Interviewer: What is the target, and where does the binder sit?

Designer: It is a putative HTH-type transcriptional regulator from Pseudomonadota. A helical minibinder of 72 residues lies against one of its helices and the neighbouring strands and loops. All structures and binding effects here are computed predictions, not measurements.

Interviewer: The target sequence is: MRRTCLKNAKCPVARSLDTVGDWWTLLIVRDALKGACRFGEFQKSLGLAKNILSARLRTMVENGILELQPAADGSPHNEYHLTASGAQLQLVLVALRQWGERNLFEQGEPMMVMLDKESGQPVQRLQLTSQDGRMLTPADVHVKEGAANAPLKKSKQTRARQAR

The starting binder is: GREERIEALEERLKALIEDDGDGDEMMYMIMIIDARREGDREGFDEYKEKLLIFMKDDPERLRLFEEYLRLN

The two are predicted to dock like this:
Amino acid sequence: MRRTCLKNAKCPVARSLDTVGDWWTLLIVRDALKGACRFGEFQKSLGLAKNILSARLRTMVENGILELQPAADGSPHNEYHLTASGAQLQLVLVALRQWGERNLFEQGEPMMVMLDKESGQPVQRLQLTSQDGRMLTPADVHVKEGAANAPLKKSKQTRARQAR
Amino acid sequence: GREERIEALEERLKALIEDDGDGDEMMYMIMIIDARREGDREGFDEYKEKLLIFMKDDPERLRLFEEYLRLN
């Protein structure tokens, strides 16, 4: 079933899901944050057919999450690097990871853990805070229409492909 | 018709690349298909040159791709 296009939604969560709401985009970003940049590295990690992974990588380039670069070793292959916009998805992945850690693993089940390189300790749980530093719960917020405050626009490649 | 022949070659080339091709080769195959459908001749020619590099040592795939190019 064709899903409703969310690219013009007023809700930023809904609009984000138009870009990252498939199974693979955030996992590709996860691998890119760990240093993967070649097609084969993503494929080995994710096990996707070439056709499927190619289509996903292309969409991520079109949406400004990744950019193509010539391989540093002079080979005819491409490298796929996170843009500044793509790298900002790191906290989205941390929030998703922490939700999964709390809700989707049994006691003692093996799990990949994220550690601070300097201390060797797990990263702290993300917290929502007010402008004056108070910790906020879902009961403490509401959502209403306002004006966008975005600094810089997406890449030209992303704008050219928004007509889907 | 001609469009059906073109699309059959595209599917056959993708299947061959899926089986034993390069992931970047698949990327350019998808891109050249979209360039053809959109009438983007500049993009088509760019992706053609990259695909020829990947296919240069595979005579069967190159023959099919050359037939595809002749139809386009």

What happens with the binder swap p.Asp22Arg?

Designer: Asp22, in a binder loop, hydrogen-bonds to target His77. With arginine, predicted binding is far weaker than for the starting design. No reliable pose emerges, perhaps because a long, positive side chain cannot replace a short hydrogen-bond acceptor.

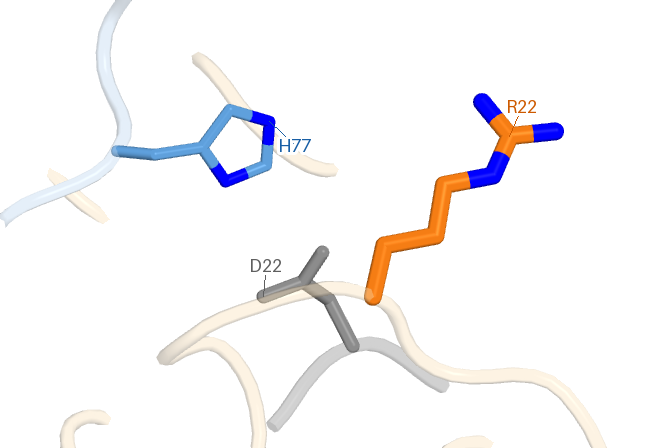
The p.Asp22Arg swap beside target His77, with the old side chain gray, the new one orange and target residues blue. The close-ups each come from a single predicted structure, whose polar contacts are dashed; the description keeps to bonds found in a majority of the models.

Interviewer: What about p.Asp19Tyr?

Designer: Asp19, in the binder's first helix, only grazes target Lys50. The swap is predicted to be neutral and is not kept. Tyrosine finds no steady partner, suggesting a peripheral position, though binder Ile53 and Phe54 gain packing on the target loop around Pro76.

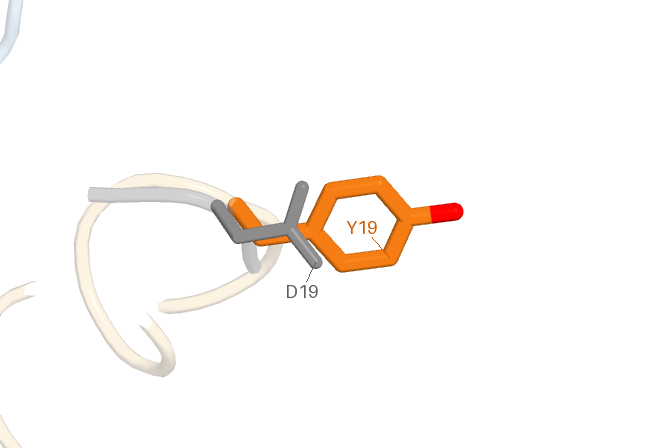
The p.Asp19Tyr swap, with no target residue close enough to draw.

Interviewer: And p.Phe54Thr, in the third helix?

Designer: Binder Phe54 lightly brushes target Pro76 and His77. This variant is a far poorer predicted binder, with no dependable pose. Such faint contacts don't explain that, although the ring might support the binder's own fold.

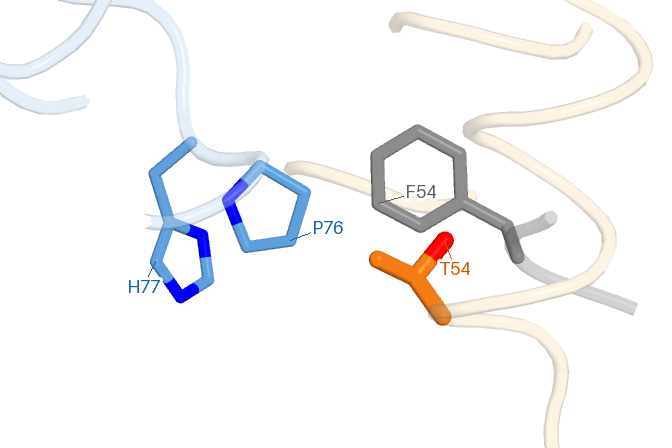
The p.Phe54Thr swap with target Pro76 and His77.

Interviewer: How does p.Glu18Arg fare?

Designer: Glu18, in the binder's first helix, packs against target Ala49 and Lys50. Its side chain hydrogen-bonds to the target backbone at Lys50 and Asn51, and its own backbone bonds to Lys50. The predicted effect is strongly negative, and the pose becomes uncertain. A carboxylate can accept bonds from backbone NH groups and arginine cannot, which probably matters here.

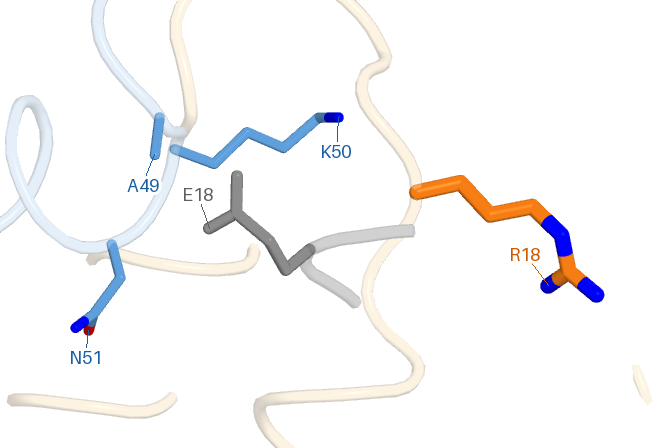
The p.Glu18Arg variant laid onto the earlier design's pose, with target Ala49, Lys50 and Asn51.

Interviewer: What does p.Met27Arg do?

Designer: Met27, in the binder's second helix, rests against target Tyr80. Predicted binding is much weaker, and the binder cannot be placed with confidence. The surrounding target patch is largely hydrophobic, so burying a charge there is probably costly.

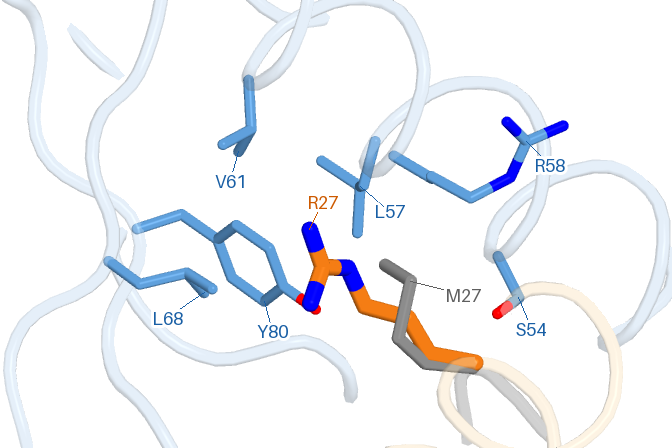
The p.Met27Arg swap with target Ser54, Leu57, Arg58, Val61, Leu68 and Tyr80.

Interviewer: And p.Asp34Trp, further along that helix?

Designer: Binder Asp34 lies against target Arg58 and forms a salt bridge with it. The swap is predicted to be deleterious. There is no trustworthy pose, but losing the charge pair is a plausible cause.

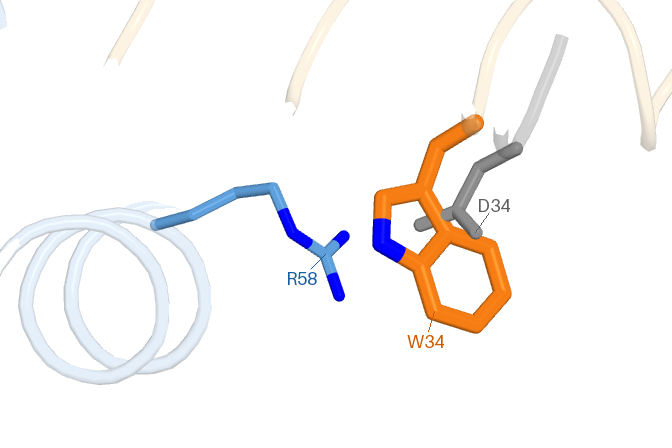
The p.Asp34Trp swap with target Arg58.

Interviewer: What comes of p.Asp20Arg?

Designer: Asp20, in a binder loop, has no steady contact with the target. Predicted binding is about the same, so the swap is left out. Arginine finds no partner either, which may explain the tolerance, while binder Ile53 and Phe54 settle against target Pro76.

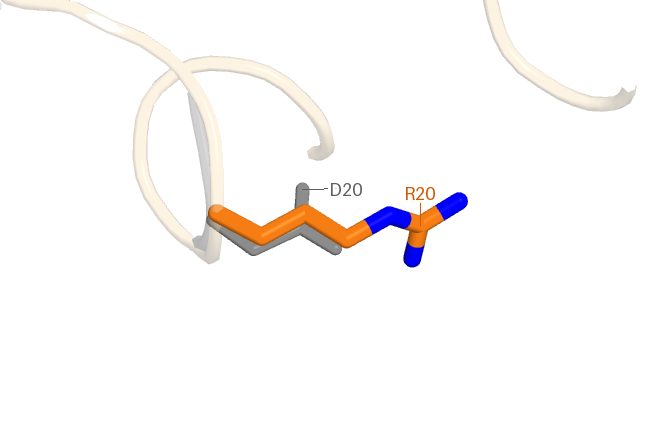
The p.Asp20Arg swap, with no target residue near enough to show.

Interviewer: What about p.Gly23Ile?

Designer: Gly23, in the binder's second helix, makes a backbone hydrogen bond to target Ser54. Predicted binding is far weaker, so the start remains the best design so far. No convincing pose appears, and a branched side chain probably crowds a spot where glycine allows a close approach.

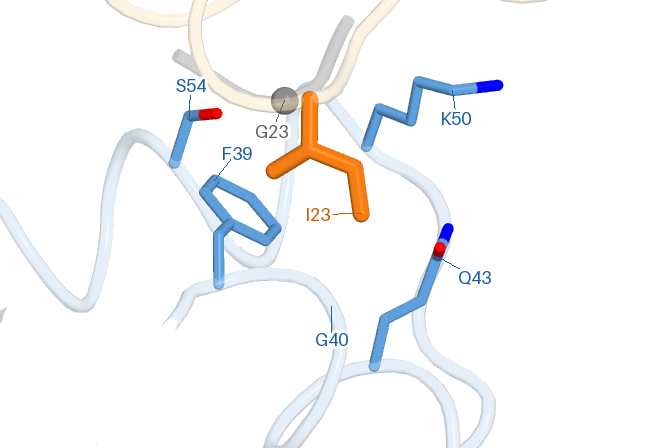
The p.Gly23Ile swap with target Phe39, Gly40, Gln43, Lys50 and Ser54.

Interviewer: How does p.Met27Tyr fare?

Designer: Again the swap replaces the binder methionine that leans on target Tyr80. This is a better predicted binder and becomes the best design so far. The tyrosine packs against target Leu57, Arg58, Leu68 and Tyr80, and its backbone hydrogen-bonds to target Ser54. Binder Tyr28 also gains packing on target Asn78, and binder Phe54 on target His77. A broad, uncharged ring seems to fill this patch better than methionine or arginine.

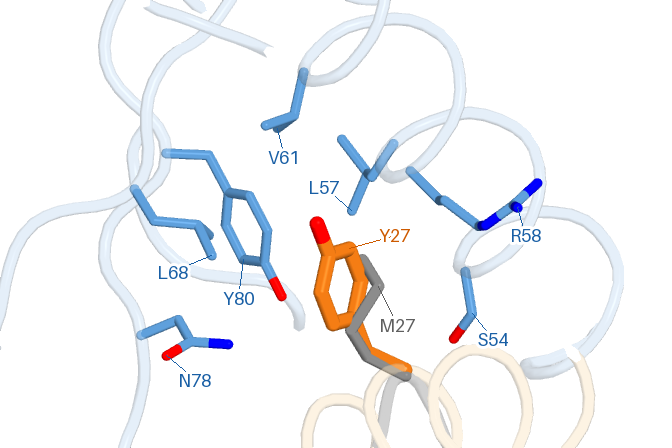
The p.Met27Tyr swap with target Ser54, Leu57, Arg58, Val61, Leu68, Asn78 and Tyr80.

Interviewer: On that background, what does p.Ile53Tyr do?

Designer: Ile53, in the binder's third helix, touches target Pro76. The predicted effect is neutral, and isoleucine stays. Tyrosine reaches target Ser75 as well, and the binder's own Lys50 meets target Pro76. Extra contact at this edge apparently adds little.

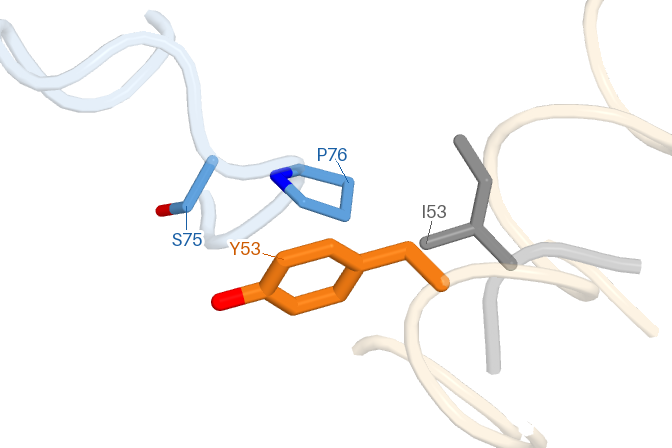
The p.Ile53Tyr swap with target Ser75 and Pro76.

Interviewer: And p.Met26Val?

Designer: Met26, in the binder's second helix, lies across target Lys50, Asn51 and Ser54. The variant is a much poorer predicted binder and is dropped. Valine touches the same residues, but binder Glu18 shifts its packing from target Ala49 to Asn51, and binder Phe54 loses target His77. The contacts don't fully explain it, though a short, beta-branched residue may fit less snugly and suit the helix less.

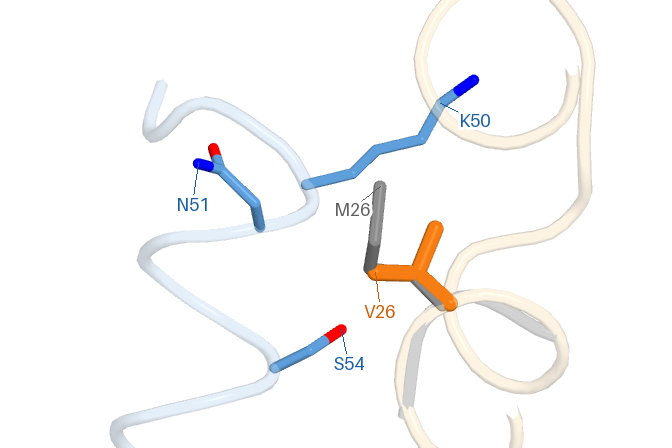
The p.Met26Val swap with target Lys50, Asn51 and Ser54.

Interviewer: What happens with p.Tyr28Trp?

Designer: Binder Tyr28, in the same helix, packs against target Asn78 and hydrogen-bonds to it. The swap is predicted to be beneficial and is carried forward. Tryptophan gives up the hydrogen bond, keeps the packing and reaches target Leu68. The added hydrophobic contact probably outweighs the lost bond.

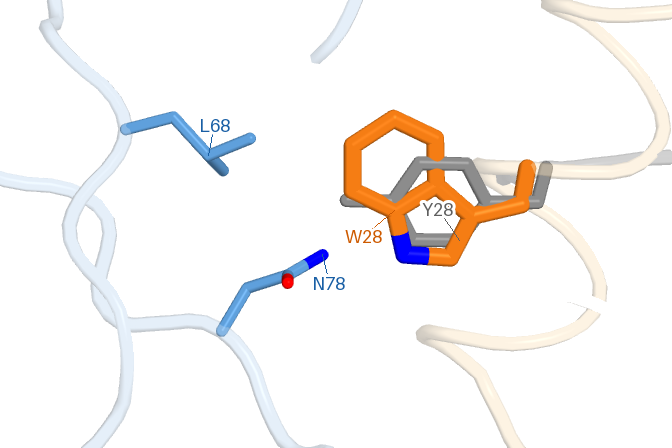
The p.Tyr28Trp swap with target Leu68 and Asn78.

Interviewer: What about p.Glu18Trp?

Designer: Binder Glu18 still bonds to the target backbone at Lys50 and Asn51. Predicted binding is far weaker than for the best design so far. Tryptophan packs against target Ala49 and Asn51 and keeps its backbone bond to Lys50, but the side-chain bonds vanish. New backbone bonds from binder Ile17 and Gly21 to target Lys50 don't compensate. As with arginine, the missing carboxylate is the likely cause.

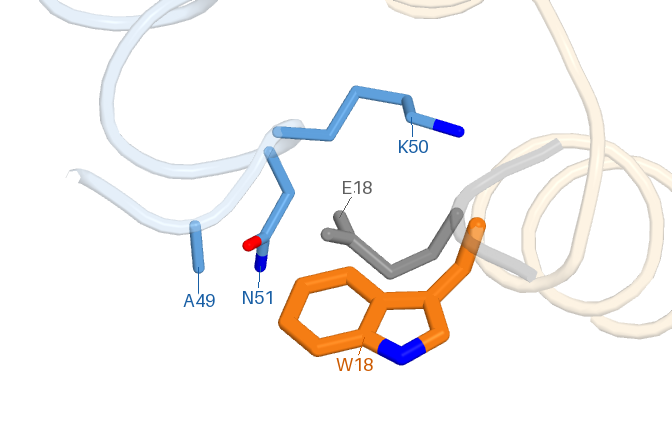
The p.Glu18Trp swap with target Ala49, Lys50 and Asn51.

Interviewer: And p.Tyr27Phe?

Designer: Binder Tyr27 sits among target Leu57, Arg58, Leu68 and Tyr80. Predicted binding is essentially unchanged, so tyrosine is retained. Phenylalanine makes the same contacts, and binder Ile30 picks up target Arg58. This suggests that the ring does the work and the hydroxyl is dispensable.

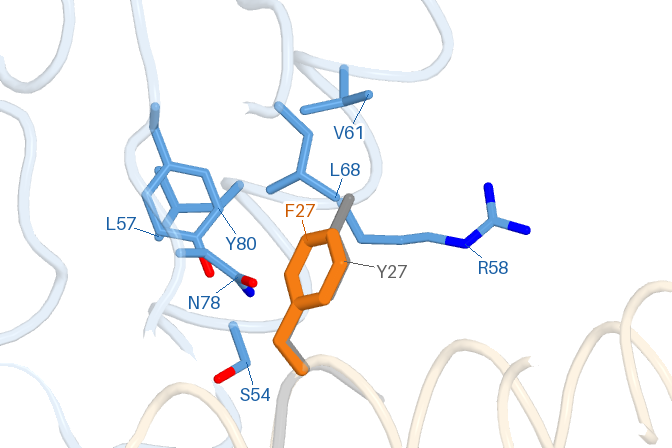
The p.Tyr27Phe swap with target Ser54, Leu57, Arg58, Val61, Leu68, Asn78 and Tyr80.

Interviewer: What comes of p.Ile30Gln?

Designer: Ile30, in the binder's second helix, rests on target Ser54 and Ala55. The predicted effect is positive, making this the best design so far. On the target, glutamine hydrogen-bonds to Asn51 and Ser54 and to the backbone of Asn51 and Ala55, while packing against Ser54, Ala55 and Arg58. Binder Gly23 loses its bond to target Ser54, and binder Asp34 its packing on target Arg58. An amide both donates and accepts hydrogen bonds, which probably suits this polar stretch.

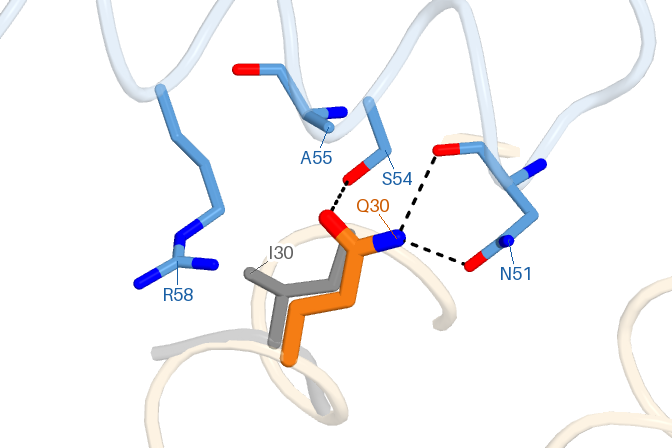
The p.Ile30Gln swap with target Asn51, Ser54, Ala55 and Arg58.

Interviewer: How does p.Met31Asp fare, next door?

Designer: Binder Met31 lies against target Arg58. The swap is predicted to be strongly deleterious. Aspartate keeps that contact and adds a salt bridge, but binder Tyr27 loses its backbone bond to target Ser54, and binder Gln30 loses a bond to target Asn51 and its packing on Ser54. The charge pair seems to come at the expense of the neighbours' fit.

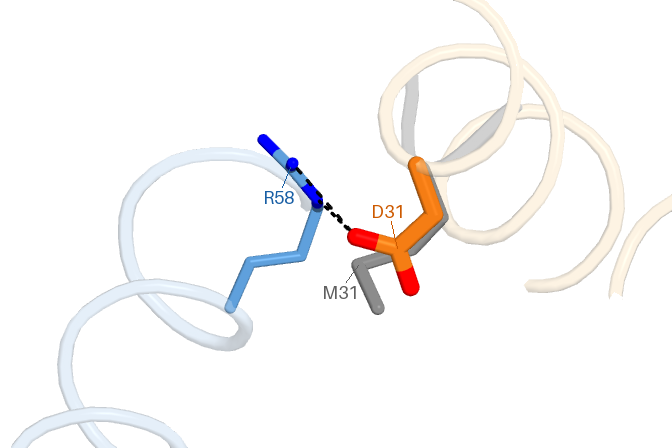
The p.Met31Asp swap with target Arg58.

Interviewer: What does p.Lys14Leu do?

Designer: Lys14, in the binder's first helix, just skims target Asn51. The swap is predicted to be neutral and is not adopted. Leucine makes no lasting target contact, so the position looks peripheral, although binder Gln30 loses a bond to target Asn51 and its packing on Ala55.

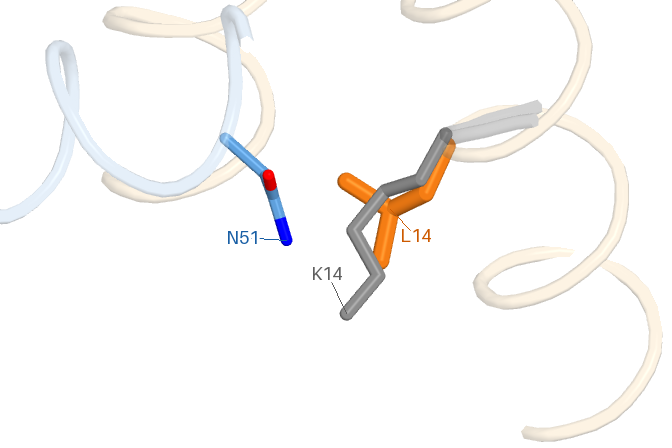
The p.Lys14Leu swap with target Asn51.

Interviewer: And p.Met31Phe?

Designer: Binder Met31 is still in place against target Arg58. With phenylalanine, predicted binding is much weaker. The ring keeps that contact and reaches Ala163 and Arg164 at the target's C-terminus, which binder Tyr27, Trp28 and Tyr47 also engage. Meanwhile binder Tyr27 loses its backbone bond to target Ser54, and binder Gln30 stops packing on target Ser54 and Arg58. As with aspartate, disturbed central contacts probably outweigh the gains.

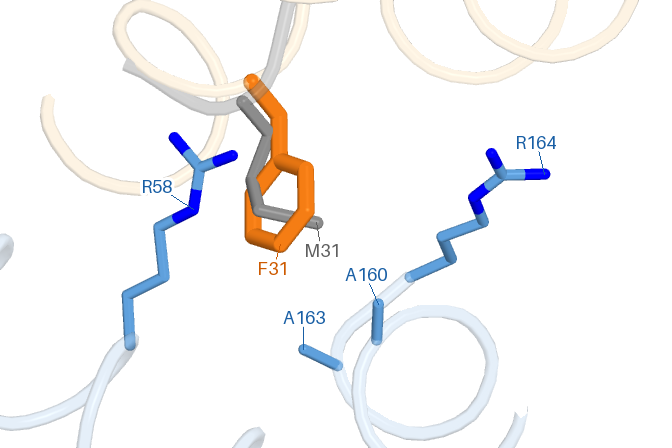
The p.Met31Phe swap with target Arg58, Ala160, Ala163 and Arg164.

Interviewer: What happens with p.Met26Arg?

Designer: Binder Met26 spans target Lys50, Asn51 and Ser54. The predicted effect is strongly negative, and no reliable pose remains. Arginine may be repelled by target Lys50. Taken with valine, this suggests the position needs both length and a nonpolar character.

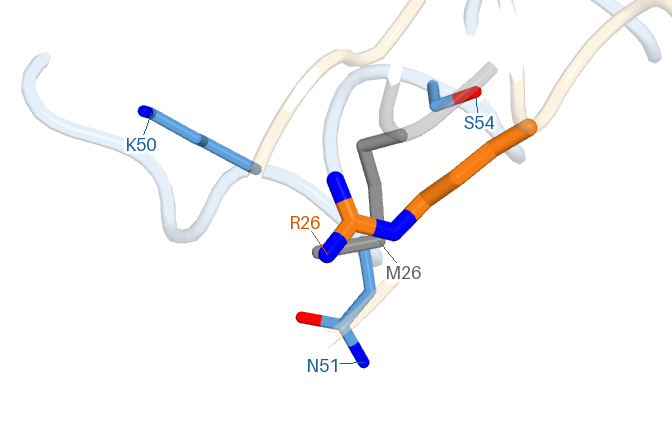
The p.Met26Arg swap with target Lys50, Asn51 and Ser54.

Interviewer: Which design is best overall?

Designer: The one carrying p.Met27Tyr, p.Tyr28Trp and p.Ile30Gln. Its predicted binding is far stronger than the starting design's, and its interface is modelled with confidence.

Its sequence is: GREERIEALEERLKALIEDDGDGDEMYWMQMIIDARREGDREGFDEYKEKLLIFMKDDPERLRLFEEYLRLN

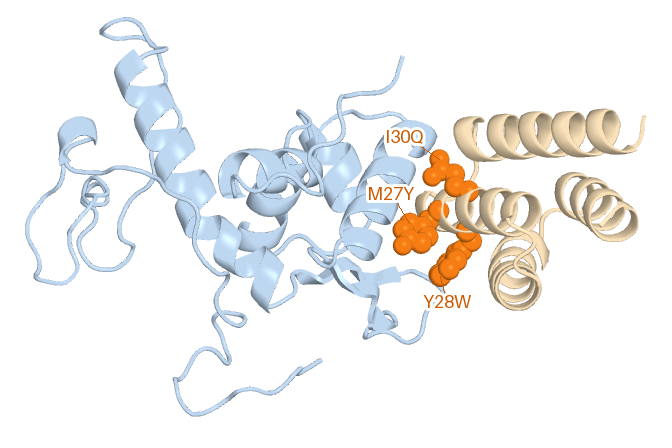
The whole final complex, with the target pale blue, the binder pale orange and the side chains that differ from the start as orange spheres.

Interviewer: So what does this target want from a binder?

Designer: The predictions favor an interface built on the binder's second helix. They prefer an aromatic ring at 27 for the target patch around Leu57, Leu68 and Tyr80, tryptophan at 28 to reach target Leu68, and glutamine at 30 to bond with target Asn51, Ser54 and Ala55. Flexible, nonpolar methionine beats the alternatives tried at 26 and 31, and glycine beats isoleucine at 23.

Around that core they favor acidic binder residues: Glu18 for the target backbone at Lys50 and Asn51, Asp22 for target His77, and Asp34 for target Arg58. Binder Asp24 bonds to target His77, Asn78 and Tyr80, though no variant tests it.

They disfavor removing the tested acids, putting arginine at binder positions 26 or 27, and trading binder Phe54 for threonine, while the swaps at 14, 19, 20 and 53 change little. In these models, even a new salt bridge or extra packing can be a poor trade when the central fit suffers.